# An antibody Fv against a DUF3906 family protein from Brevibacillus

The surface covered by the binder lay on a DUF3906 family protein from Brevibacillus and took in a helix, a neighbouring stretch of β-sheet and nearby loops. Acidic and basic side chains were scattered across it, among small polar and hydrophobic ones. All structures and binding outcomes described here were computed by a model, and none was measured.

The target sequence, possibly one domain of the protein, was: MFLYKVEIVTVENESFAAIVLAESDEKAFSYAESQFRRQLLTPPAIKEISVVEKKYVEKGKGYILETR

The starting Fv was: VH: QVQLVQSGAEVKKPGASVKVSCKASGYTFTAYAIHWVRQAPGQGLEWMGTIFVSSGSTNYAQKFQGRVSMTRDTSTSTVYMELSSLRYEDTAVYYCARDLIVRRGNKLILMLNILAYWGQGTLVTVSS VL: QSVLTQPASVSGSPGQSITISCTGTSSNIGRYNSVSWYQQHPGKAPKLMIYEVSKRPSGVSSRFSGSKSGNTASLTISGLQAEDEADYYCFSETSSGINVFGGGTKLTVL

Modelled complex:
């Protein structure tokens, strides 16, 4: 089980970071795409999805995300 | 080995519906989108729509809105395309296709809308 | 009519180079680097030849190359061989997650 940081890039070149728990890189794509579509009212078309980083799940692990 | 195996040829009457299946193997089914593309005899390729297997969300070409339905069954790793109210001009070979995945350095990248793997095609004939 | 315009046919002799154009608009080809190219032999499913304008997937010959200038994408085939005789389609995402193929180009190798 990993804590993933996934980047979603839209056709308009907007970048989103998704944080998901997943068993594998492919599962992380699946969960990130699903959450992107569920959490946005009008989700833009996706151009690519990539794994930026992953960590084994353990207490105290996380990501620092820079806001704009 | 990525494989997309489609159901066999069909003959339908005008006004009927057809449901074509596409069974996936050799990869994690839910990680990818599946596209449907058709080709009428002697004509070019026509994109019909996309199903995102994980969410079940769909995008359809406007031409097919209201007549096409794309669904999936994760237990059988199969997607379906159903086209209703069939007309003579719906006679075509129908293909399913999956997106490209590439490795760029240490990153694995899913490239949406890049149709890397194709089924063998399913001929649907609409005749009276 | 497709919004992506390709010539209906092109021809060349073995060993020559040829270029197939795909002209769109500033809202599709001119805006994004997402163009892909597909080869189709008669009775066969299409095969991906070029993606992201100019990149080749594994197993595609370096004789195939792609480029873009303004609203026009181009597929170039160098060192033409008889097996290159096929139909060729460009493909691009348009706005709002909708995709479109070009009308197709029949390549004849004389």
């Amino acid at each position: 089980m990993f804590l993933y940081k996934v980047e979603i890039v839209t056709v308009e070149n907007e970048s989103f970071a998704a944080i998901v728990l997943a068993e594998s890189d492919e599962k992380a794509f699946s969960y990130a795409e699903s959450q992107f579509r569920r959490q946005l009212l009008t989700p833009p078309a996706i151009k690519e999805i990539s794994v930026v980083e992953k960590k084994y799940v353990e207490k105290g692990k996380g990501y620092i995300l820079e806001t704009r | 080995q990525v494989q997309l195996v489609q159901s066999g040829a069909e003959v339908k009457k005008p006004g009927a519906s057809v449901k074509v299946s596409c069974k996936a193997s050799g990869y994690t089914f839910t990680a990818y989108a599946i596209h449907w593309v058709r080709q009428a005899p002697g004509q070019g390729l026509e994109w019909m729509g996309t199903i995102f297997v994980s969410s079940g969300s769909t995008n359809y070409a406007q031409k097919f809105q209201g007549r096409v339905s794309m669904t999936r069954d994760t237990s059988t790793s199969t997607v379906y395309m159903e086209l209703s109210s069939l007309r003579y001009e719906d006679t075509a070979v129908y293909y399913c296709a999956r997106d490209l995945i590439v490795r760029r350095g240490n990153k694995l990248i899913l490239m949406l809308n890049i149709l890397a793997y194709w089924g063998q095609g399913t001929l649907v004939t609409v005749s009276s | 009519q497709s919004v992506l315009t390709q010539p209906a046919s092109v021809s060349g002799s073995p060993g020559q180079s040829i270029t197939i154009s795909c002209t769109g608009t500033s809202s599709n080809i001119g805006r994004y680097n997402s163009v892909s190219w597909y080869q189709q032999h008669p009775g066969k499913a299409p095969k991906l030849m070029i993606y992201e304008v100019s990149k080749r997937p594994s197993g595609v010959s370096s004789r195939f190359s792609g480029s873009k200038s303004g609203n026009t994408a181009s597929l170039t085939i160098s060192g033409l061989q008889a097996e290159d005789e096929a139909d060729y389609y460009c493909f691009s995402e348009t706005s709002s997650g909708i995709n479109v193929f070009g009308g197709g180009t029949k390549l004849t190798v004389l």

Numbering ran sequentially along each chain and followed no antibody scheme. Binder residues are marked VH or VL. Each design was made from, and compared with, the best one so far, called the working design.

## CDR-L3, CDR-H2 and CDR-H1

With VL G97→Y, in CDR-L3, the predicted affinity stayed about where it was. A large aromatic side chain had replaced glycine, but neither the starting Fv nor this design could be placed reliably on the target, so there were no contacts to compare. The starting Fv remained the working design.

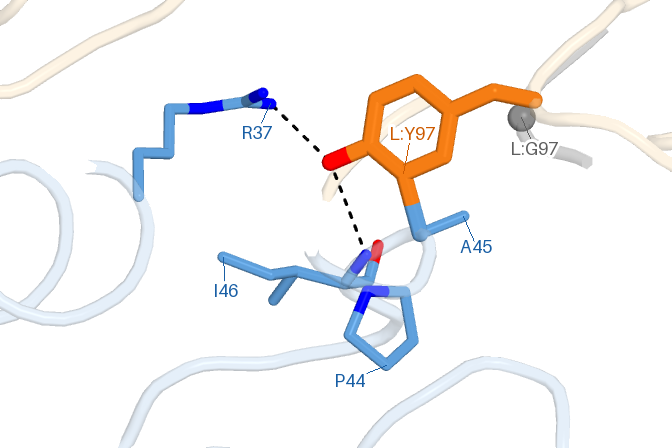
VL G97→Y is shown with target R37, P44, A45 and I46, with the old side chain in gray, the new one in orange and target residues in blue. In every panel, a dashed line is a polar contact in that particular model; the description keeps to bonds found in a majority of the models.

The VH F52→T design, altered in CDR-H2, was predicted to bind worse. Threonine offered much less hydrophobic surface than the phenyl ring, which may have mattered, although the binding geometry was uncertain both before and after. Phenylalanine was kept.

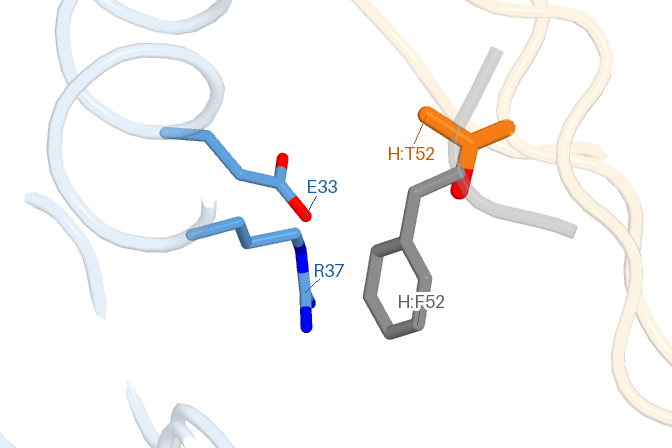
VH F52→T is shown with target E33 and R37.

When VH Y32→I was made in CDR-H1, the expected binding was poorer. Isoleucine had neither the aromatic ring nor the hydrogen-bonding hydroxyl of tyrosine. Without a dependable model of either complex, the two losses could not be told apart, and tyrosine stayed.

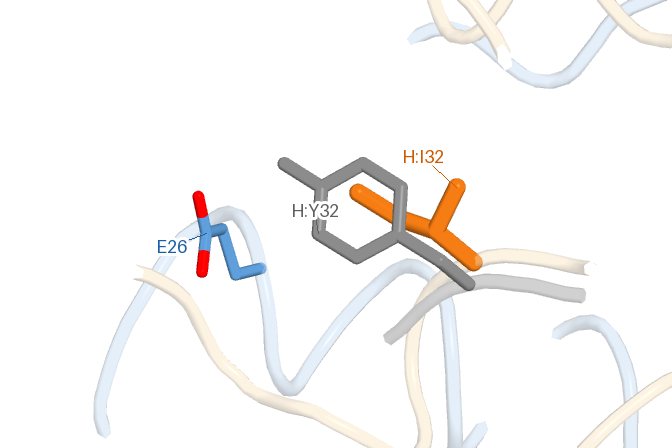
VH Y32→I is shown with target E26.

Next to the working design, VH F52→E bound worse in the prediction and was dropped. Again no trustworthy contacts were available. A small polar residue and an acidic one had now both fallen short at this CDR-H2 position, suggesting a preference for a large nonpolar side chain.

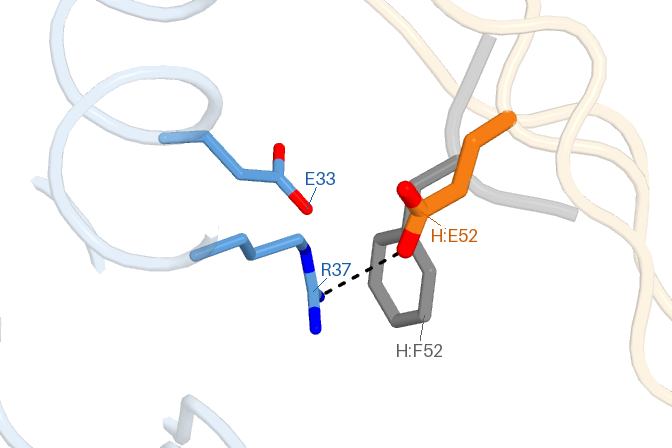
VH F52→E is shown with target E33 and R37.

## CDR-H3 and CDR-L1

For VH L108→I, in CDR-H3, the computed verdict on binding was unfavorable. The substitution preserved size and hydrophobicity while moving the branch point next to the backbone. The placement of the Fv remained unresolved, so contacts did not explain the loss. Leucine was retained.

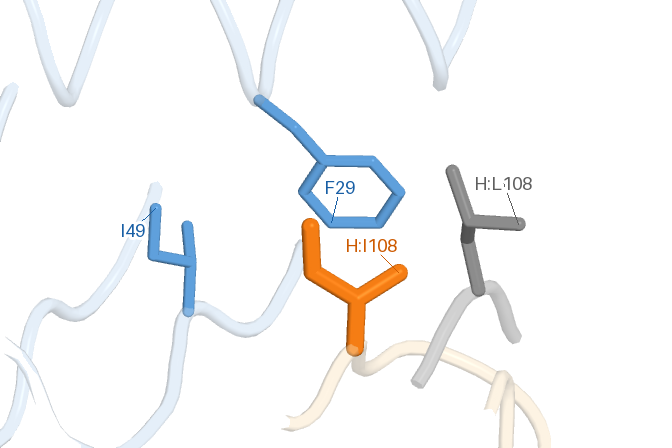
VH L108→I is shown with target F29 and I49, with the old binder laid onto the new pose.

The design combining VL R31→V and VL Y32→R in CDR-L1 was predicted to roughly preserve affinity. Unlike the working design, it had interpretable contacts: VL R32 formed a salt bridge with target E12, while VL V31 found no lasting partner. A well-matched pair of charges thus appeared without an overall gain, and neither substitution was carried forward.

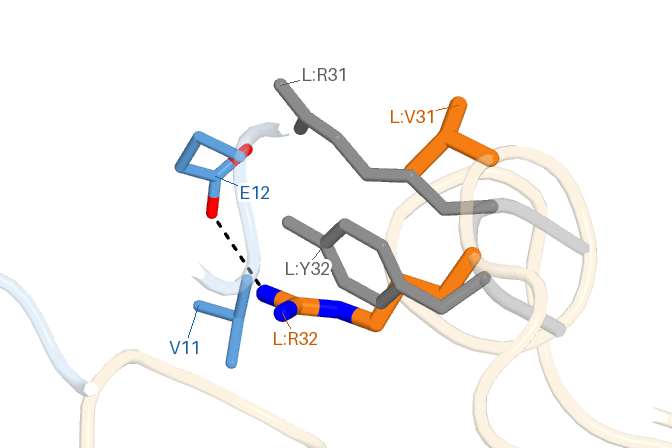
VL R31→V and VL Y32→R are shown with target V11 and E12.

With VH L112→I, in CDR-H3, the predicted affinity rose sharply. Where the leucine version had no settled position on the target, VH I112 rested against target I46 and K47 and made a backbone-to-backbone hydrogen bond with the latter. β-branched residues favor an extended backbone, so isoleucine may have helped the loop lie alongside the target strand. The same exchange had hurt at VH L108, so its value depended on position. This became the working design.

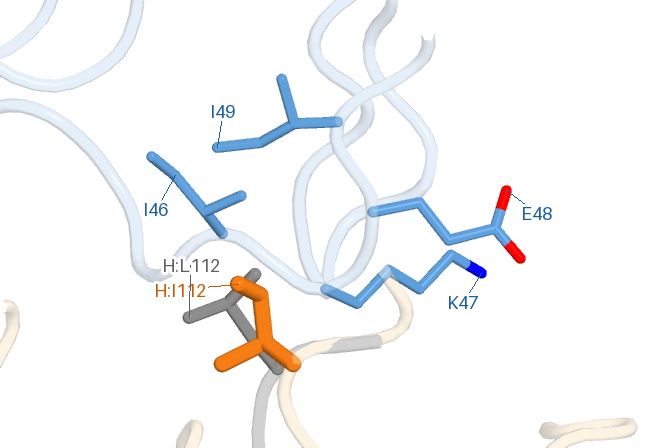
VH L112→I is shown with target I46, K47, E48 and I49.

## The heavy-chain loops along the helix and strand

The VH T30→F design, altered in CDR-H1, was predicted to bind far worse. Threonine had only grazed target K27 and S30, whereas phenylalanine pressed against target S30. Meanwhile VH S54 lost its hydrogen bonds to target S34 and to both the side chain and backbone of target S30. The bulky ring probably disturbed the fit of neighbouring CDR-H2 on the helix, and the design was discarded.

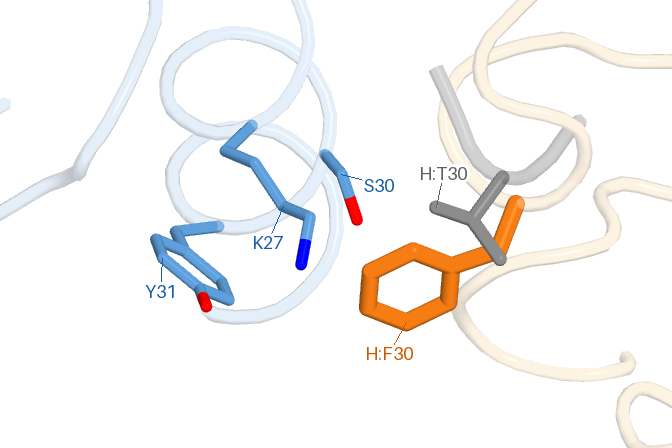
VH T30→F is shown with target K27, S30 and Y31.

When VH L110→P was made in CDR-H3, the expected binding was much poorer. Leucine had lain against target F29 and I49 and shared a main-chain hydrogen bond with target I49. With proline, the complex could no longer be modelled with confidence. Proline lacks an amide hydrogen and restricts the backbone, so it plausibly broke the strand pairing as well as removing hydrophobic bulk. Leucine stayed.

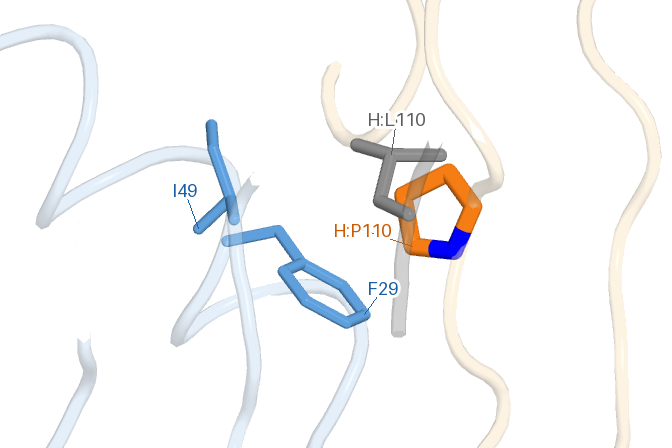
VH L110→P is shown with target F29 and I49, with the variant laid onto the earlier design's pose.

Compared with the working design, VH S55→G in CDR-H2 bound far worse in the model. Serine had hydrogen-bonded to target E33 through both backbone and side chain, and had leaned on target R37. Glycine kept only a glancing contact with target E33. The missing hydroxyl, a good partner for a carboxylate, was a likely cause, perhaps along with a looser loop. Serine was kept.

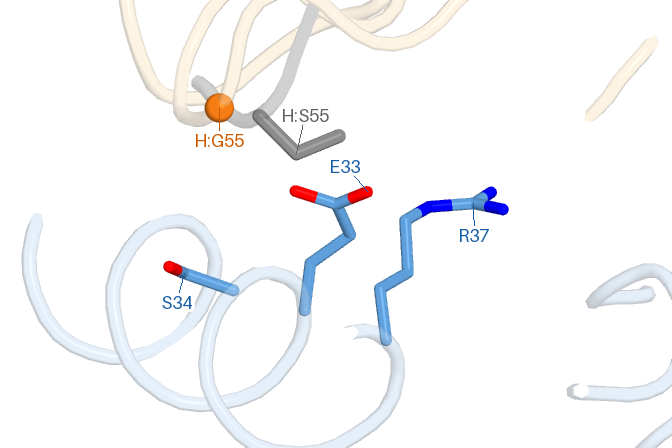
VH S55→G is shown with target E33, S34 and R37.

For VH A31→K in CDR-H1 together with VH M111→K in CDR-H3, the prediction was strongly unfavorable. The alanine had sat against target E26, and the methionine had brushed target K47 and E48. Although each lysine might have found an acidic partner nearby, the design lost any well-defined placement and was rejected. Crowding at the small alanine site was one possibility, but neither substitution was tested alone.

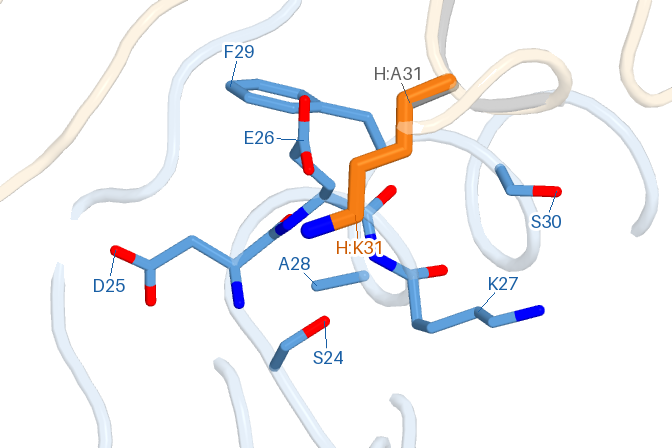
VH A31→K is shown with target S24, D25, E26, K27, A28, F29 and S30, with the variant laid onto the earlier design's pose.

VH I109→T, in CDR-H3, was predicted to enhance affinity greatly. Threonine preserved the packing that isoleucine had made against target E48 and added a hydrogen bond to target S50. Elsewhere in the loop, VH R104 gained a salt bridge with target E48. Keeping the β-branch while adding a hydroxyl probably suited this polar face of the strand. The working design now carried both VH I109→T and VH L112→I.

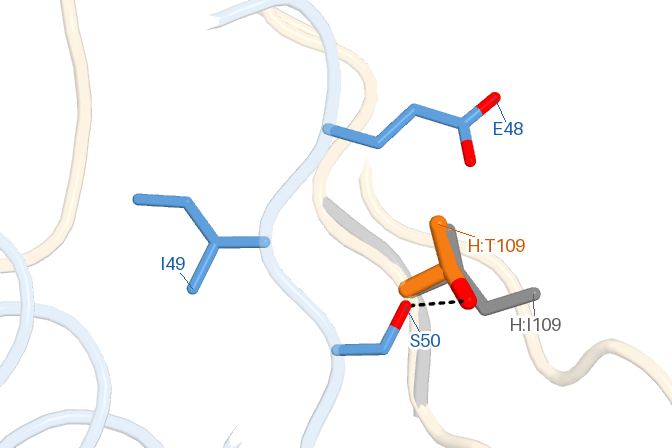
VH I109→T is shown with target E48, I49 and S50.

With VH S55→H in CDR-H2 and VH L108→W in CDR-H3, the computed affinity fell steeply. Histidine contacted target E33 and R37 and kept a side-chain hydrogen bond to the glutamate, but lost the backbone one. Tryptophan retained the main-chain bond to target V51 but gave up leucine's packing on target D25 and F29.

VH F52 also came away from target E33 and I46, and VH S54 traded its bond to the backbone of target S30 for one to target E33. Either larger ring could have spoiled the fit, and neither was adopted.

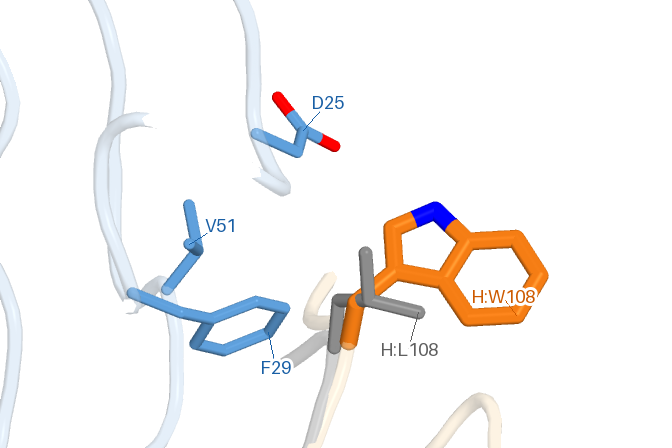
VH L108→W is shown with target D25, F29 and V51.

The VH K107→T design, altered in CDR-H3, was expected to bind worse. Lysine had formed a salt bridge with target E7 while lying across target S50 and V52. Threonine, short and neutral, merely skimmed target S50 and V51. The position seemed to need reach, positive charge or both, and lysine remained.

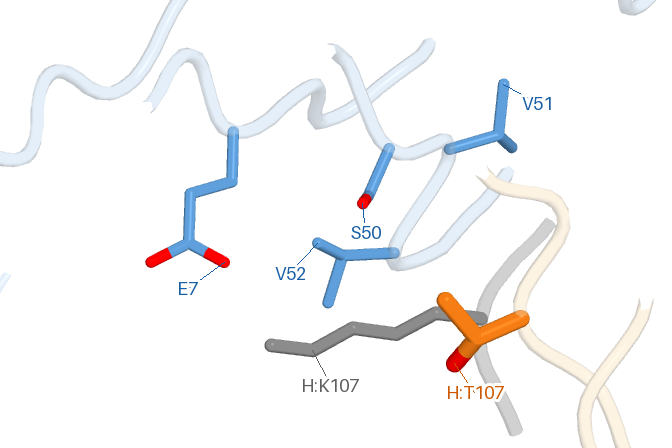
VH K107→T is shown with target E7, S50, V51 and V52.

## The base of CDR-H3

When VH D99→G and VH I114→V were made together, the predicted binding was better. Neither position had a persistent contact with the target before or after. Elsewhere, VH A31 gained packing against target F29, and VH L110 lost its packing against target I49. That trade did not clearly explain the gain, though smaller residues at the base of the loop may have let it settle differently. Both substitutions entered the working design, with their separate contributions unknown.

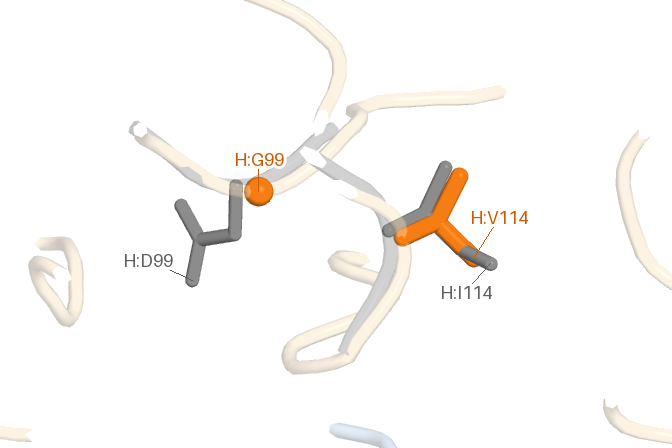
VH D99→G and VH I114→V are shown, with no target residue close enough to be drawn.

## CDR-H1 and CDR-H2 on the helix

Next to the working design, VH Y32→M in CDR-H1 was modelled as binding worse. Tyrosine had both rested on target E26 and hydrogen-bonded to it, whereas methionine hardly reached it. Isoleucine had also done worse here, consistent with a need for the ring and hydroxyl that both replacements lacked. Tyrosine was retained.

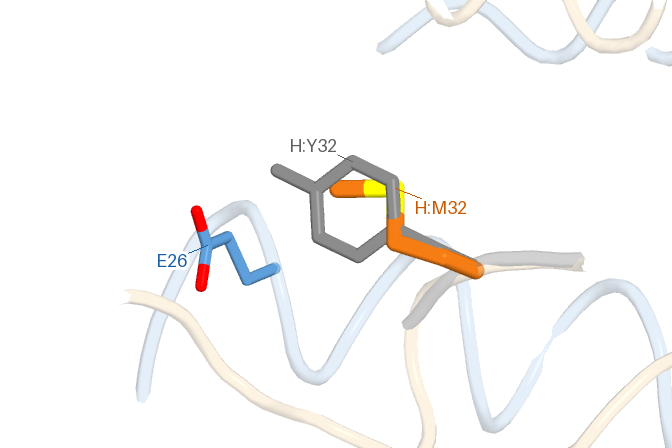
VH Y32→M is shown with target E26.

For VH Y27→I in CDR-H1 with VH S55→K in CDR-H2, the computed verdict was very unfavorable. Isoleucine lost the tyrosine's faint contact with target E26. Lysine gave up serine's contacts with target E33 and R37 and placed a positive charge near target R38. VH Y32 also lost its hold on target E26, and VH F52 its packing on target E33.

New contacts did not compensate: VH S54 bonded to target E33, VL S96 bonded to the backbone of target A45, and VH M111 met target E48. Charge repulsion may have contributed, but the two substitutions were not separated, and both were dropped.

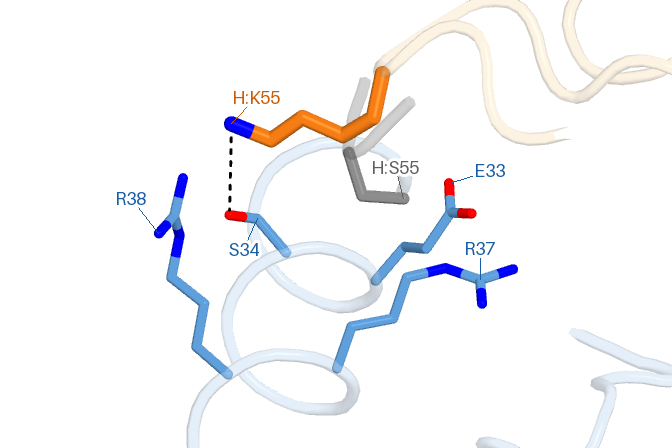
VH S55→K is shown with target E33, S34, R37 and R38.

VH S55→N was predicted to lower affinity. Although polar, asparagine did not reproduce serine's hydrogen bonds to target E33 and scarcely touched target R37. VH S54 exchanged its bonds to target S30 for one to target E33, VH A31 left target F29, and VH I112 gained packing on target I49. Even a modestly larger side chain appeared to shift CDR-H2, and serine stayed.

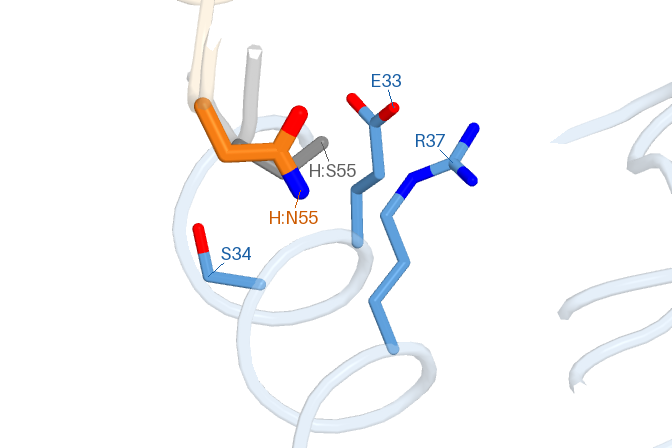
VH S55→N is shown with target E33, S34 and R37.

## The whole interface

The best design carried VH D99→G, VH I109→T, VH L112→I and VH I114→V, with VL unchanged. It was predicted to bind far better than the starting Fv, and its interface was modelled with confidence.

Its sequence was: VH: QVQLVQSGAEVKKPGASVKVSCKASGYTFTAYAIHWVRQAPGQGLEWMGTIFVSSGSTNYAQKFQGRVSMTRDTSTSTVYMELSSLRYEDTAVYYCARGLIVRRGNKLTLMINVLAYWGQGTLVTVSS VL: QSVLTQPASVSGSPGQSITISCTGTSSNIGRYNSVSWYQQHPGKAPKLMIYEVSKRPSGVSSRFSGSKSGNTASLTISGLQAEDEADYYCFSETSSGINVFGGGTKLTVL

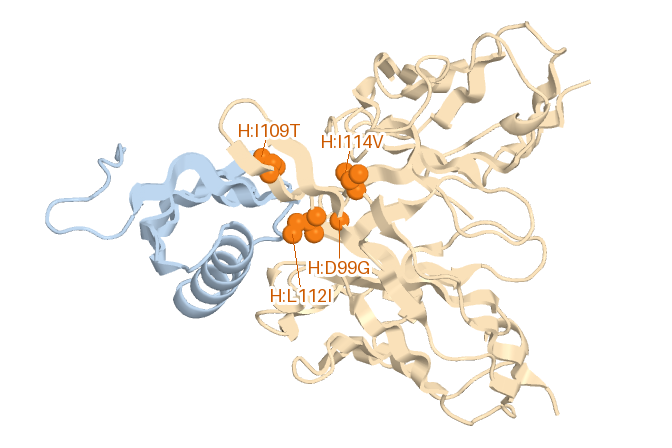
The final complex is shown with the target in pale blue, the binder in pale orange and side chains that differ from the start as orange spheres.

Along the target strand, the predictions favored an extended CDR-H3, with the backbones of VH L108, L110 and I112 bonded to target V51, I49 and K47, respectively. The two leucines covered target F29, and isoleucine was preferred to leucine at VH 112. The polar side of the strand suited a hydroxyl at VH T109, for target S50, and long basic side chains at VH K107 and R104, for target E7 and E48. At the loop's base, VH G99 and V114 were favored as a pair.

On the helix, the predictions favored tyrosine at VH 32 for target E26 and phenylalanine at VH 52, which reached both target E33 and the nearby target I46. Small hydroxyl side chains completed the fit, VH S54 bonding to target S30 and S34, and VH S55 to target E33. Every design that replaced VH S55 fared worse. VL contacted target V11, E12 and K47, but its few substitutions, all made on the starting Fv, changed predicted binding little.

The changes to avoid, by these predictions, were proline in the paired stretch of CDR-H3, isoleucine at VH 108, a short neutral residue at VH 107, loss of the aromatics at VH 32 or 52, and a bulky ring at VH 30. Designs that added lysines or large rings at the interface through paired substitutions also fared poorly, though the blame could not be assigned to single positions.